# Reading a nanobody interface, substitution by substitution

The surface this nanobody covers is a stretch of beta strands and adjoining loops, where acidic side chains and histidines lie among small hydrophobic patches. It belongs to a DUF6318 domain-containing protein from Actinotalea.

Target sequence: MRRGTLQVVMTVLSLCATSVALSGCSDPAAPRPTTPPATSAAPSPSATPTPTPTPDAATPPERPDMSQVDAATAEAVATYFLELYPYAYATGDLTEWRALSHPECIFCASVITNVEQMVAAGEHWEGGTATIESAEVVASVPEAFDVTVVTVEEPSILVDADGITAKSADGGRGTSHVIVTAHDGDWRVREIEVE

Starting nanobody: ELQLVESGGGLVQAGGSLTVSCAASGFTFSLYNMGWSRQAPGKERELVAYITLFGSIKYEDTVKGRFTISRDNAKNTLYLQMNSLKPEDTAMYYCARYIYRTKTPTYWGQGTQVTVSG

This is the structural model for those sequences.
Amino acid sequence: MRRGTLQVVMTVLSLCATSVALSGCSDPAAPRPTTPPATSAAPSPSATPTPTPTPDAATPPERPDMSQVDAATAEAVATYFLELYPYAYATGDLTEWRALSHPECIFCASVITNVEQMVAAGEHWEGGTATIESAEVVASVPEAFDVTVVTVEEPSILVDADGITAKSADGGRGTSHVIVTAHDGDWRVREIEVE
Amino acid sequence: ELQLVESGGGLVQAGGSLTVSCAASGFTFSLYNMGWSRQAPGKERELVAYITLFGSIKYEDTVKGRFTISRDNAKNTLYLQMNSLKPEDTAMYYCARYIYRTKTPTYWGQGTQVTVSG
Repeated sequence: MRRGTLQVVMTVLSLCATSVALSGCSDPAAPRPTTPPATSAAPSPSATPTPTPTPDAATPPERPDMSQVDAATAEAVATYFLELYPYAYATGDLTEWRALSHPECIFCASVITNVEQMVAAGEHWEGGTATIESAEVVASVPEAFDVTVVTVEEPSILVDADGITAKSADGGRGTSHVIVTAHDGDWRVREIEVE
Repeated sequence: ELQLVESGGGLVQAGGSLTVSCAASGFTFSLYNMGWSRQAPGKERELVAYITLFGSIKYEDTVKGRFTISRDNAKNTLYLQMNSLKPEDTAMYYCARYIYRTKTPTYWGQGTQVTVSG
């Protein structure tokens, strides 16, 4: 094994997991959920009821209308999928990720493996909310689209089974190249490459 | 079941031309990158030409200008037009299906023999 468990800095490239899923999730600097700062927690935290906080990676993103096969829908599918990434790592919920993953998507399969290993270890990520700065189809054929997506991710931490921070990731701005297909109207993410 | 079936190989004289074809079935041909590789006796298989689902093409340097890869998505067929053939082009030619942005094929055909005499 190895060794360089990572470069792996998840924030930058997000995806070591493309391959060697060693124990201990080895994503490259991935777009990962960031931590909500408990800045307010310096002293004792308020007894405020659960708010409706903004950018919470544990809140599922809203599914877009996928009924059309066009560039705008391809952009929406690509961005929705990238928003599912921090959600999957925060919650372990892979339902929509699996539904949109093309069976031959290596990136997609690696995330499934990493999240399953994370859940089996009793771990989860906090933070890493992704903001989509832009999404643009840069090439297309009738049933496939190459979408370039620019995201900004918040910092994130991996919380282990004892509630202790085991890893952190800095976040940052990243560019992803997302291939989506819509064969017979069935949208799938076929490949993601992070710059 | 996924199949890639090459045809059109044969014997041709040096300086001649030949087109090989690959009929694909069992997958949505138009949504995959495709390529041709060749293997001469005693040598390793080498990529000859590659075409993406979006139409981008790359050739190995020794065939550039002589070989043309193309695809017909309506017929699920990949082509390699080989012109100005040389004896060193003699090889088994294989059709391959690729994952995007990688040169590692996911499937190979059985190959078609091209023999250039002279």

Numbering runs sequentially along each chain rather than by an antibody scheme, and all substitutions are in the binder. Every structure and outcome here is a computed estimate, with nothing measured.

## 1. N33S and R101L

What do N33S in CDR1 and R101L in CDR3 do to binding? No meaningful shift is predicted. R101 forms salt bridges with target D146 and E193 and touches H177, while leucine keeps only contact with E193. Position 33 has no steady partner either way. Binder I99 gains contact with target H102, and binder T106 a hydrogen bond to target E104, which may compensate. The parent sequence stays.

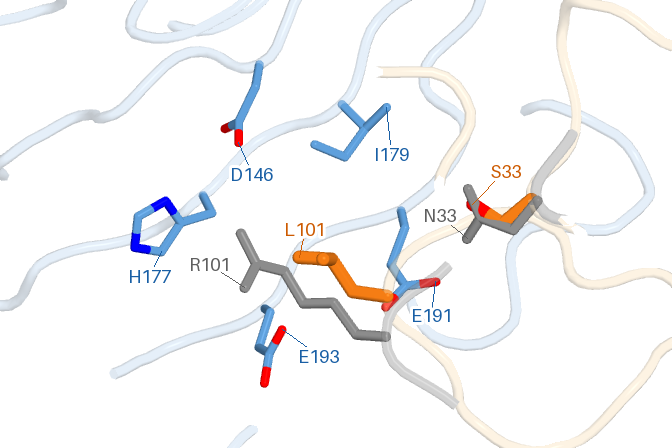
R101L and N33S, with old side chains gray, new ones orange, and target D146, H177 and E193 among the blue residues. In every panel, a dashed line is a polar contact in that particular model; the description keeps to bonds found in a majority of the models.

## 2. F54Y

Would F54Y in CDR2 compromise the binder's hold? Yes, severely, by prediction, and it is dropped. F54 lies against target A139, S140, V141, A144, F145, D146 and I179, whereas the variant cannot be placed reliably. Perhaps this partly hydrophobic patch has no room for an added hydroxyl.

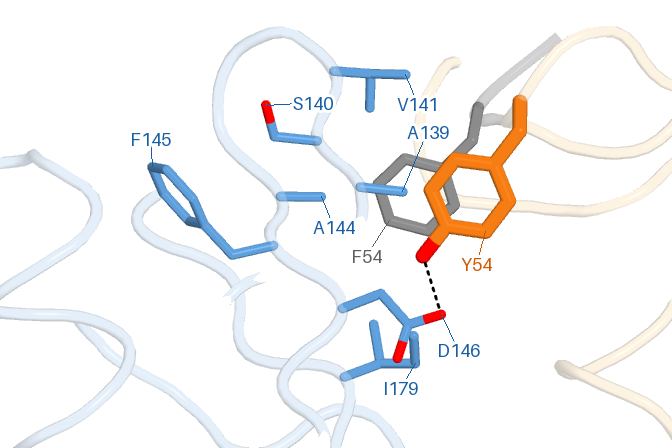
F54Y beside target A139, V141, A144 and F145.

## 3. R101Y

Does R101Y help or harm predicted binding? Neither, really, so arginine stays. Tyrosine gives up the salt bridges and only grazes target D146, I179, E191 and E193, suggesting that positive charge here is dispensable.

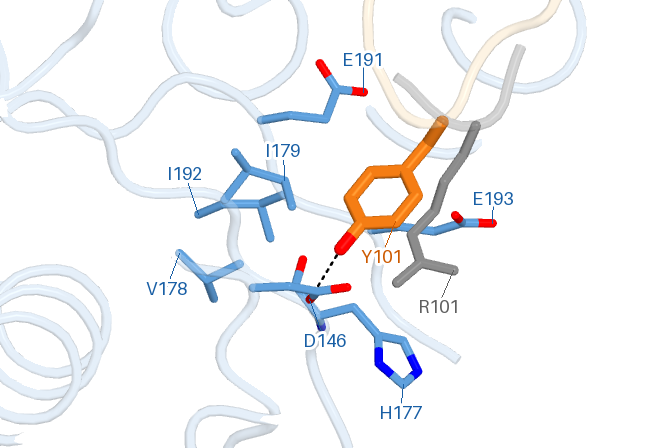
R101Y near target D146, E191 and E193, with the old binder laid onto the new pose.

## 4. Y32F and F54Y

Do Y32F in CDR1 and F54Y improve, impair or maintain binding? They likely impair it greatly, and neither is kept. Y32 touches target E104 and R190 and hydrogen-bonds to E104, but phenylalanine lacks its hydroxyl. No dependable arrangement emerges for this variant. Since F54Y alone has that effect, we cannot judge Y32F.

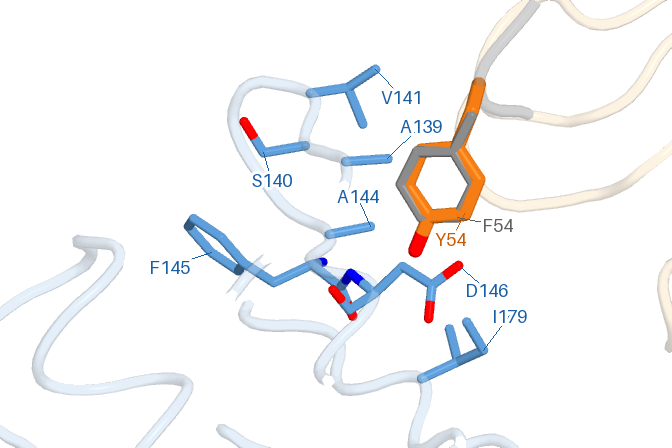
F54Y near target V141, A144 and F145, with the variant laid onto the earlier pose.

## 5. T104K

Would you expect T104K in CDR3 to help engage the target? No, modelled engagement seems unaffected, and threonine stays. Neither side chain contacts the target steadily, though binder R101 gains a backbone hydrogen bond to target E191. Even near an acidic surface, a lysine may need a partner within reach.

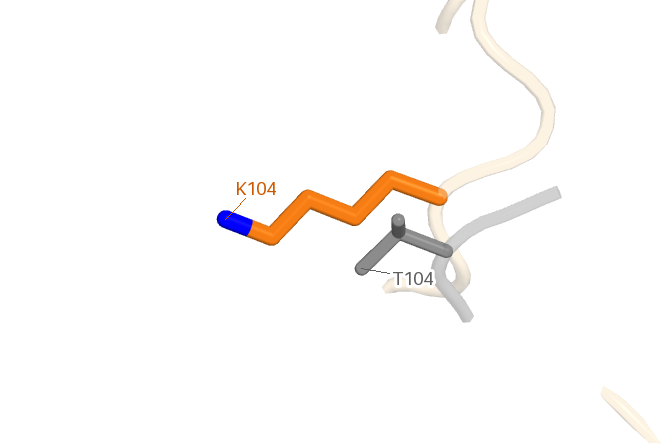
T104K, with no target residue close enough to draw.

## 6. L31I and Y100F

Do L31I in CDR1 and Y100F in CDR3 do anything at all? Yes, they sharply weaken predicted binding and are discarded. L31 rests on target E143 and H183, with a backbone hydrogen bond to R190. Binder Y100 touches target I179 and hydrogen-bonds to D146. The variant's placement is uncertain, and altered branching, the missing hydroxyl or both could be responsible.

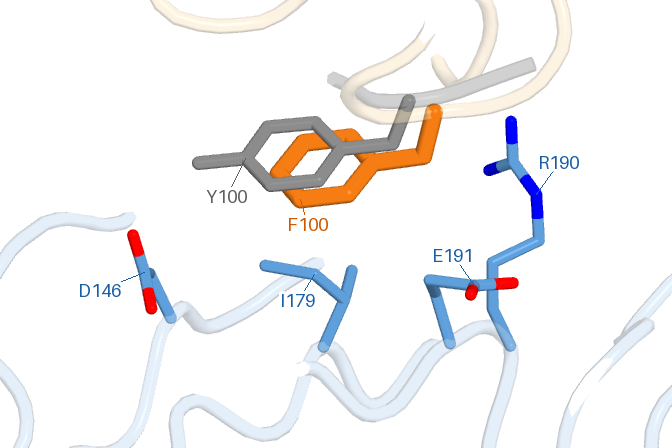
Y100F near target D146 and I179, with the variant laid onto the earlier pose.

## 7. R97K and R101L

What comes of R97K and R101L, both in CDR3? Computed binding hardly changes, so the parent sequence stands. Lysine preserves R97's salt bridge to target E104. The binder shifts, and position 101 trades its salt bridges for contact with target E191.

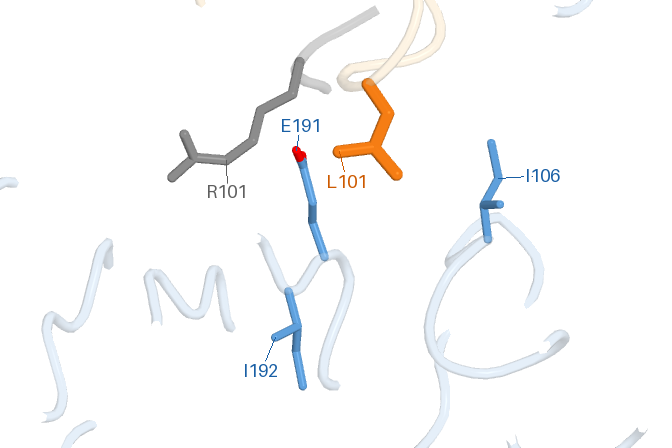
R101L near target I106, E191 and I192, with the old binder laid onto the new pose.

## 8. Y98L and I99L

Would Y98L and I99L in CDR3 loosen the hold? Unlikely: it is predicted to tighten, and both enter the parent sequence. Y98 has no steady partner, while L98 brushes target E104. Position 99 moves from target I106 to E104. Binder R101 now meets target I106 and E191, although binder Y32 loses its hydrogen bond. The loop may fit better, but neither leucine can take sole credit.

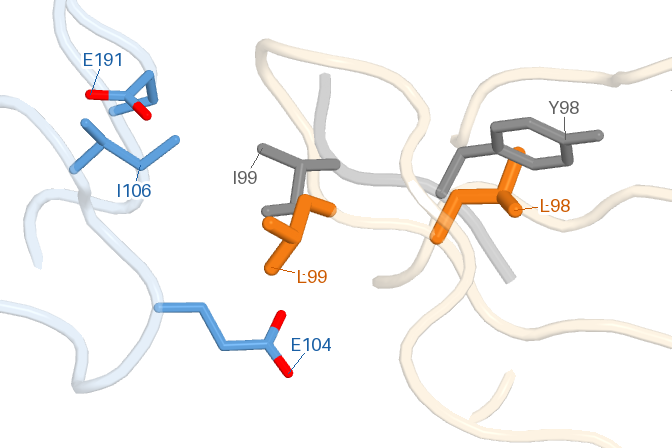
Y98L and I99L with target E104, I106 and E191.

## 9. F54E and Y100H

Plainly put, do F54E and Y100H help or harm? They harm modelled binding badly and are rejected. In the parent sequence, F54 covers its patch and Y100 touches target I179, R190 and E191; the variant finds no convincing position. Glutamate beside target D146 is plausibly unfavorable, though the histidine may contribute.

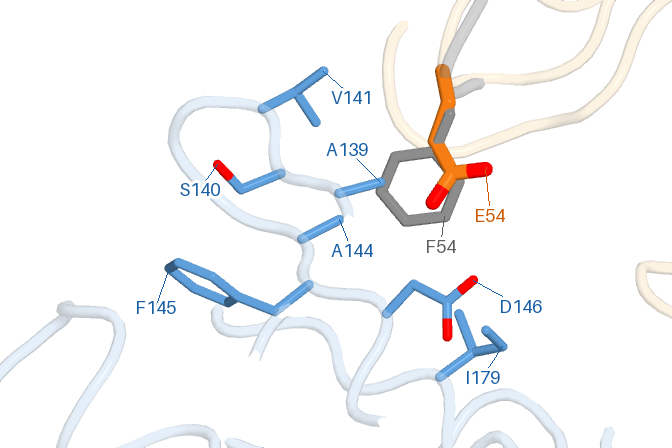
F54E near target V141, F145 and D146, with the variant laid onto the earlier pose.

## 10. F54M and R101G

What is your estimate for F54M with R101G? They likely impair binding severely, and neither carries forward. Methionine removes the ring from the patch around target V141, and glycine removes the side chain touching target I106 and E191. The resulting complex is too uncertain to show new contacts.

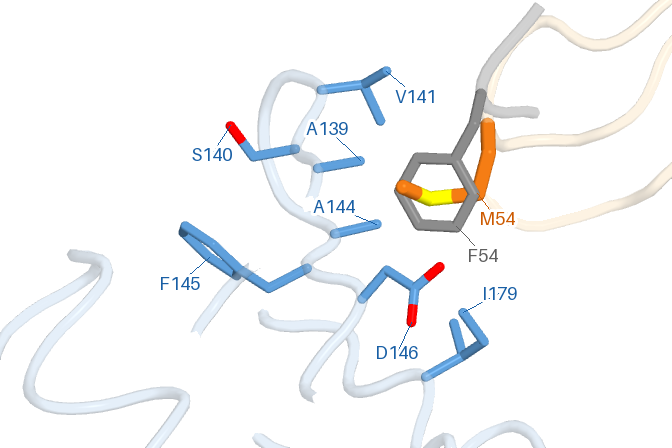
F54M with target A139, V141, A144 and F145.

## 11. L31E and P105A

Should L31E, with P105A in CDR3, help engagement? No, they are expected to hinder it greatly, so the parent sequence stays. E31 exchanges leucine's contacts with target E143, H183 and R190 for a hydrogen bond to H102 and contact with T181. Binder T28, L99 and R101 also lose contacts, while Y32 gains one. Position 105 has no steady partner either way, but losing proline could alter the loop.

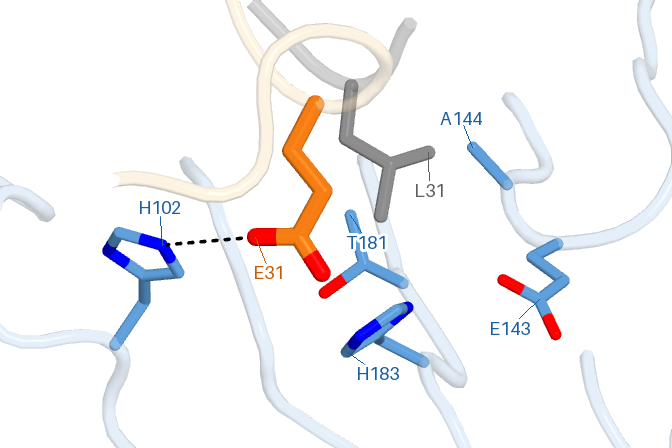
L31E among target H102, E143, T181 and H183.

## 12. N33S

Does N33S alone do anything? Yes, it strengthens predicted binding and joins the parent sequence. Neither residue contacts the target steadily, so the effect is presumably indirect. As the binder shifts, its Y32 and Y100 regain hydrogen bonds to target E104 and D146, respectively, and its L99 reaches target E191. Binder T28 leaves target H183, and binder F54 leaves target I179. The earlier neutral pairing with R101L suggests that context matters.

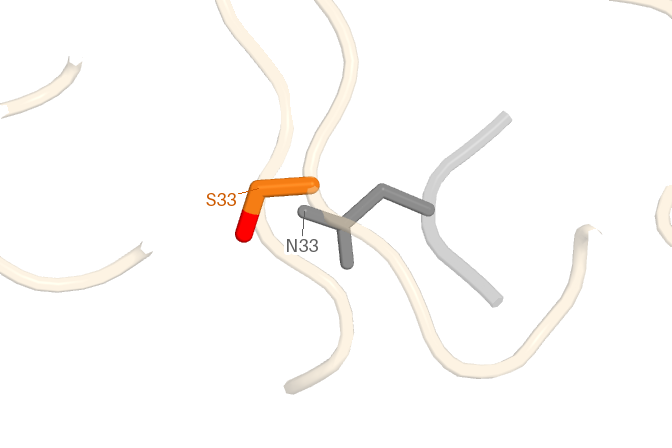
N33S, with no target residue near enough to show.

## 13. L53G and R101L

What is the outcome of L53G in CDR2 with R101L? A large predicted reduction, and the pair is dropped. L53 only skims target V141, A144 and R190, while binder R101 bonds with target H177 and E193. The variant yields no trustworthy placement. Because R101L is tolerated in other variants, suspicion falls on glycine, which may loosen the loop carrying F54.

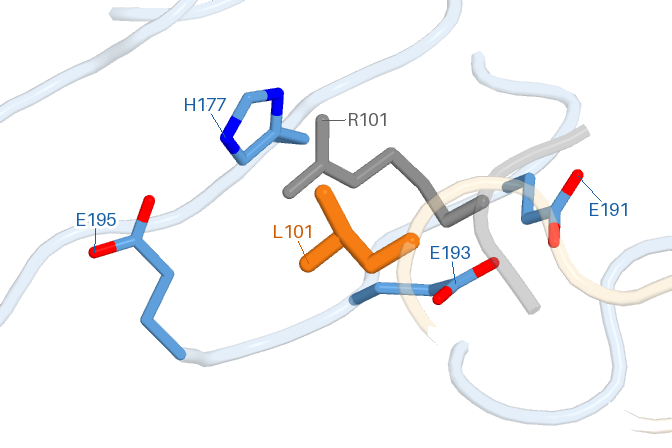
R101L with target H177, E191, E193 and E195.

## 14. F54M

Would F54M alone compromise the hold? Yes, heavily, according to the prediction, so phenylalanine stays. Methionine touches the same target residues, though binder Y32 loses its hydrogen bond to target E104. These contacts hardly explain so large a drop; perhaps a rigid, flat ring fits better than a flexible chain.

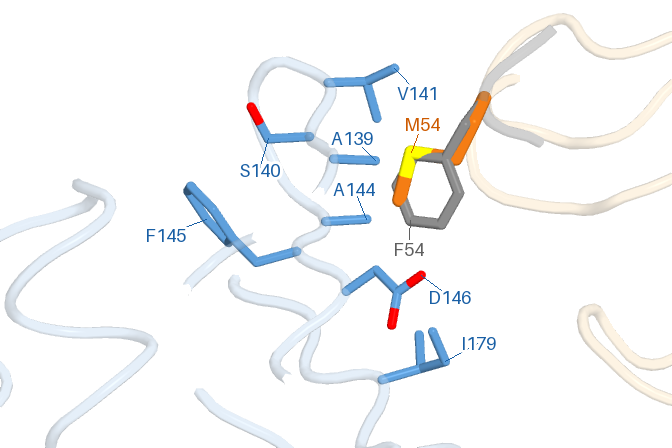
F54M against target A139, V141, F145 and D146.

## 15. S56T and R101L

Do S56T in CDR2 and R101L help or harm? They help predicted binding, and both are kept. Arginine's hydrogen bond to target H177 and salt bridge to E193 disappear. In a shifted pose, leucine nestles against target H177, I179, E191, I192 and E193, with a backbone hydrogen bond to E191. Position 56 has no steady contact before or after. Broader packing may explain the gain, but R101L is never tested alone and its other pairings bring no improvement.

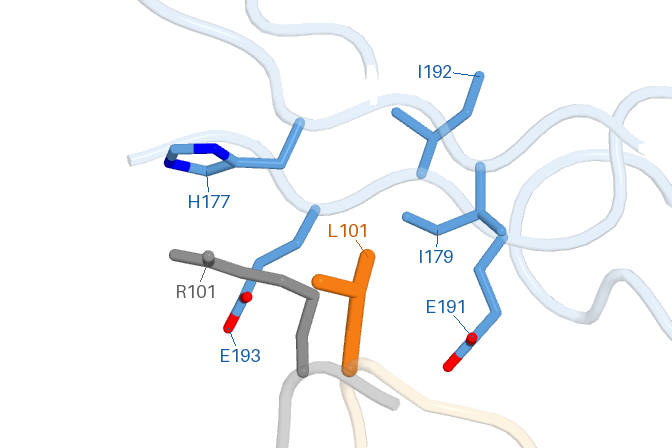
R101L with target H177, I179, E191, I192 and E193.

## What this target wants

The best design carries N33S, S56T, Y98L, I99L and R101L. It is predicted to bind far better than the start, with a confidently modelled interface.

Final sequence: ELQLVESGGGLVQAGGSLTVSCAASGFTFSLYSMGWSRQAPGKERELVAYITLFGTIKYEDTVKGRFTISRDNAKNTLYLQMNSLKPEDTAMYYCARLLYLTKTPTYWGQGTQVTVSG

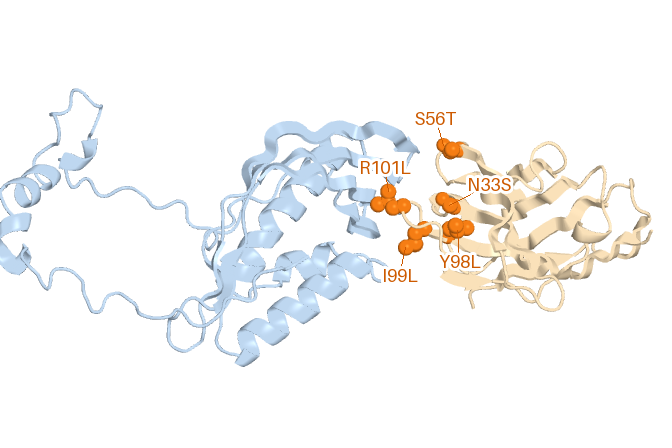
The whole final complex, with the target pale blue, the binder pale orange and side chains that differ from the start as orange spheres.

The predictions most clearly favor phenylalanine at binder position 54, against the patch around target V141 and F145. They also favor keeping binder L31 against target E143 and H183, binder Y32 and Y100 as hydrogen-bond partners for target E104 and D146, and a positive residue at binder position 97 facing target E104, although these positions are tested only in pairs.

In CDR3, leucines at 98, 99 and 101 are favored in combination, with serine at 33 and threonine at 56 alongside. Despite the target's acidity, close packing and backbone hydrogen bonding appear able to replace salt bridges at binder position 101. The predictions argue against tyrosine or methionine at binder position 54 and, less certainly, against glutamate at 31 or 54, isoleucine at 31, glycine at 53 and replacing Y100.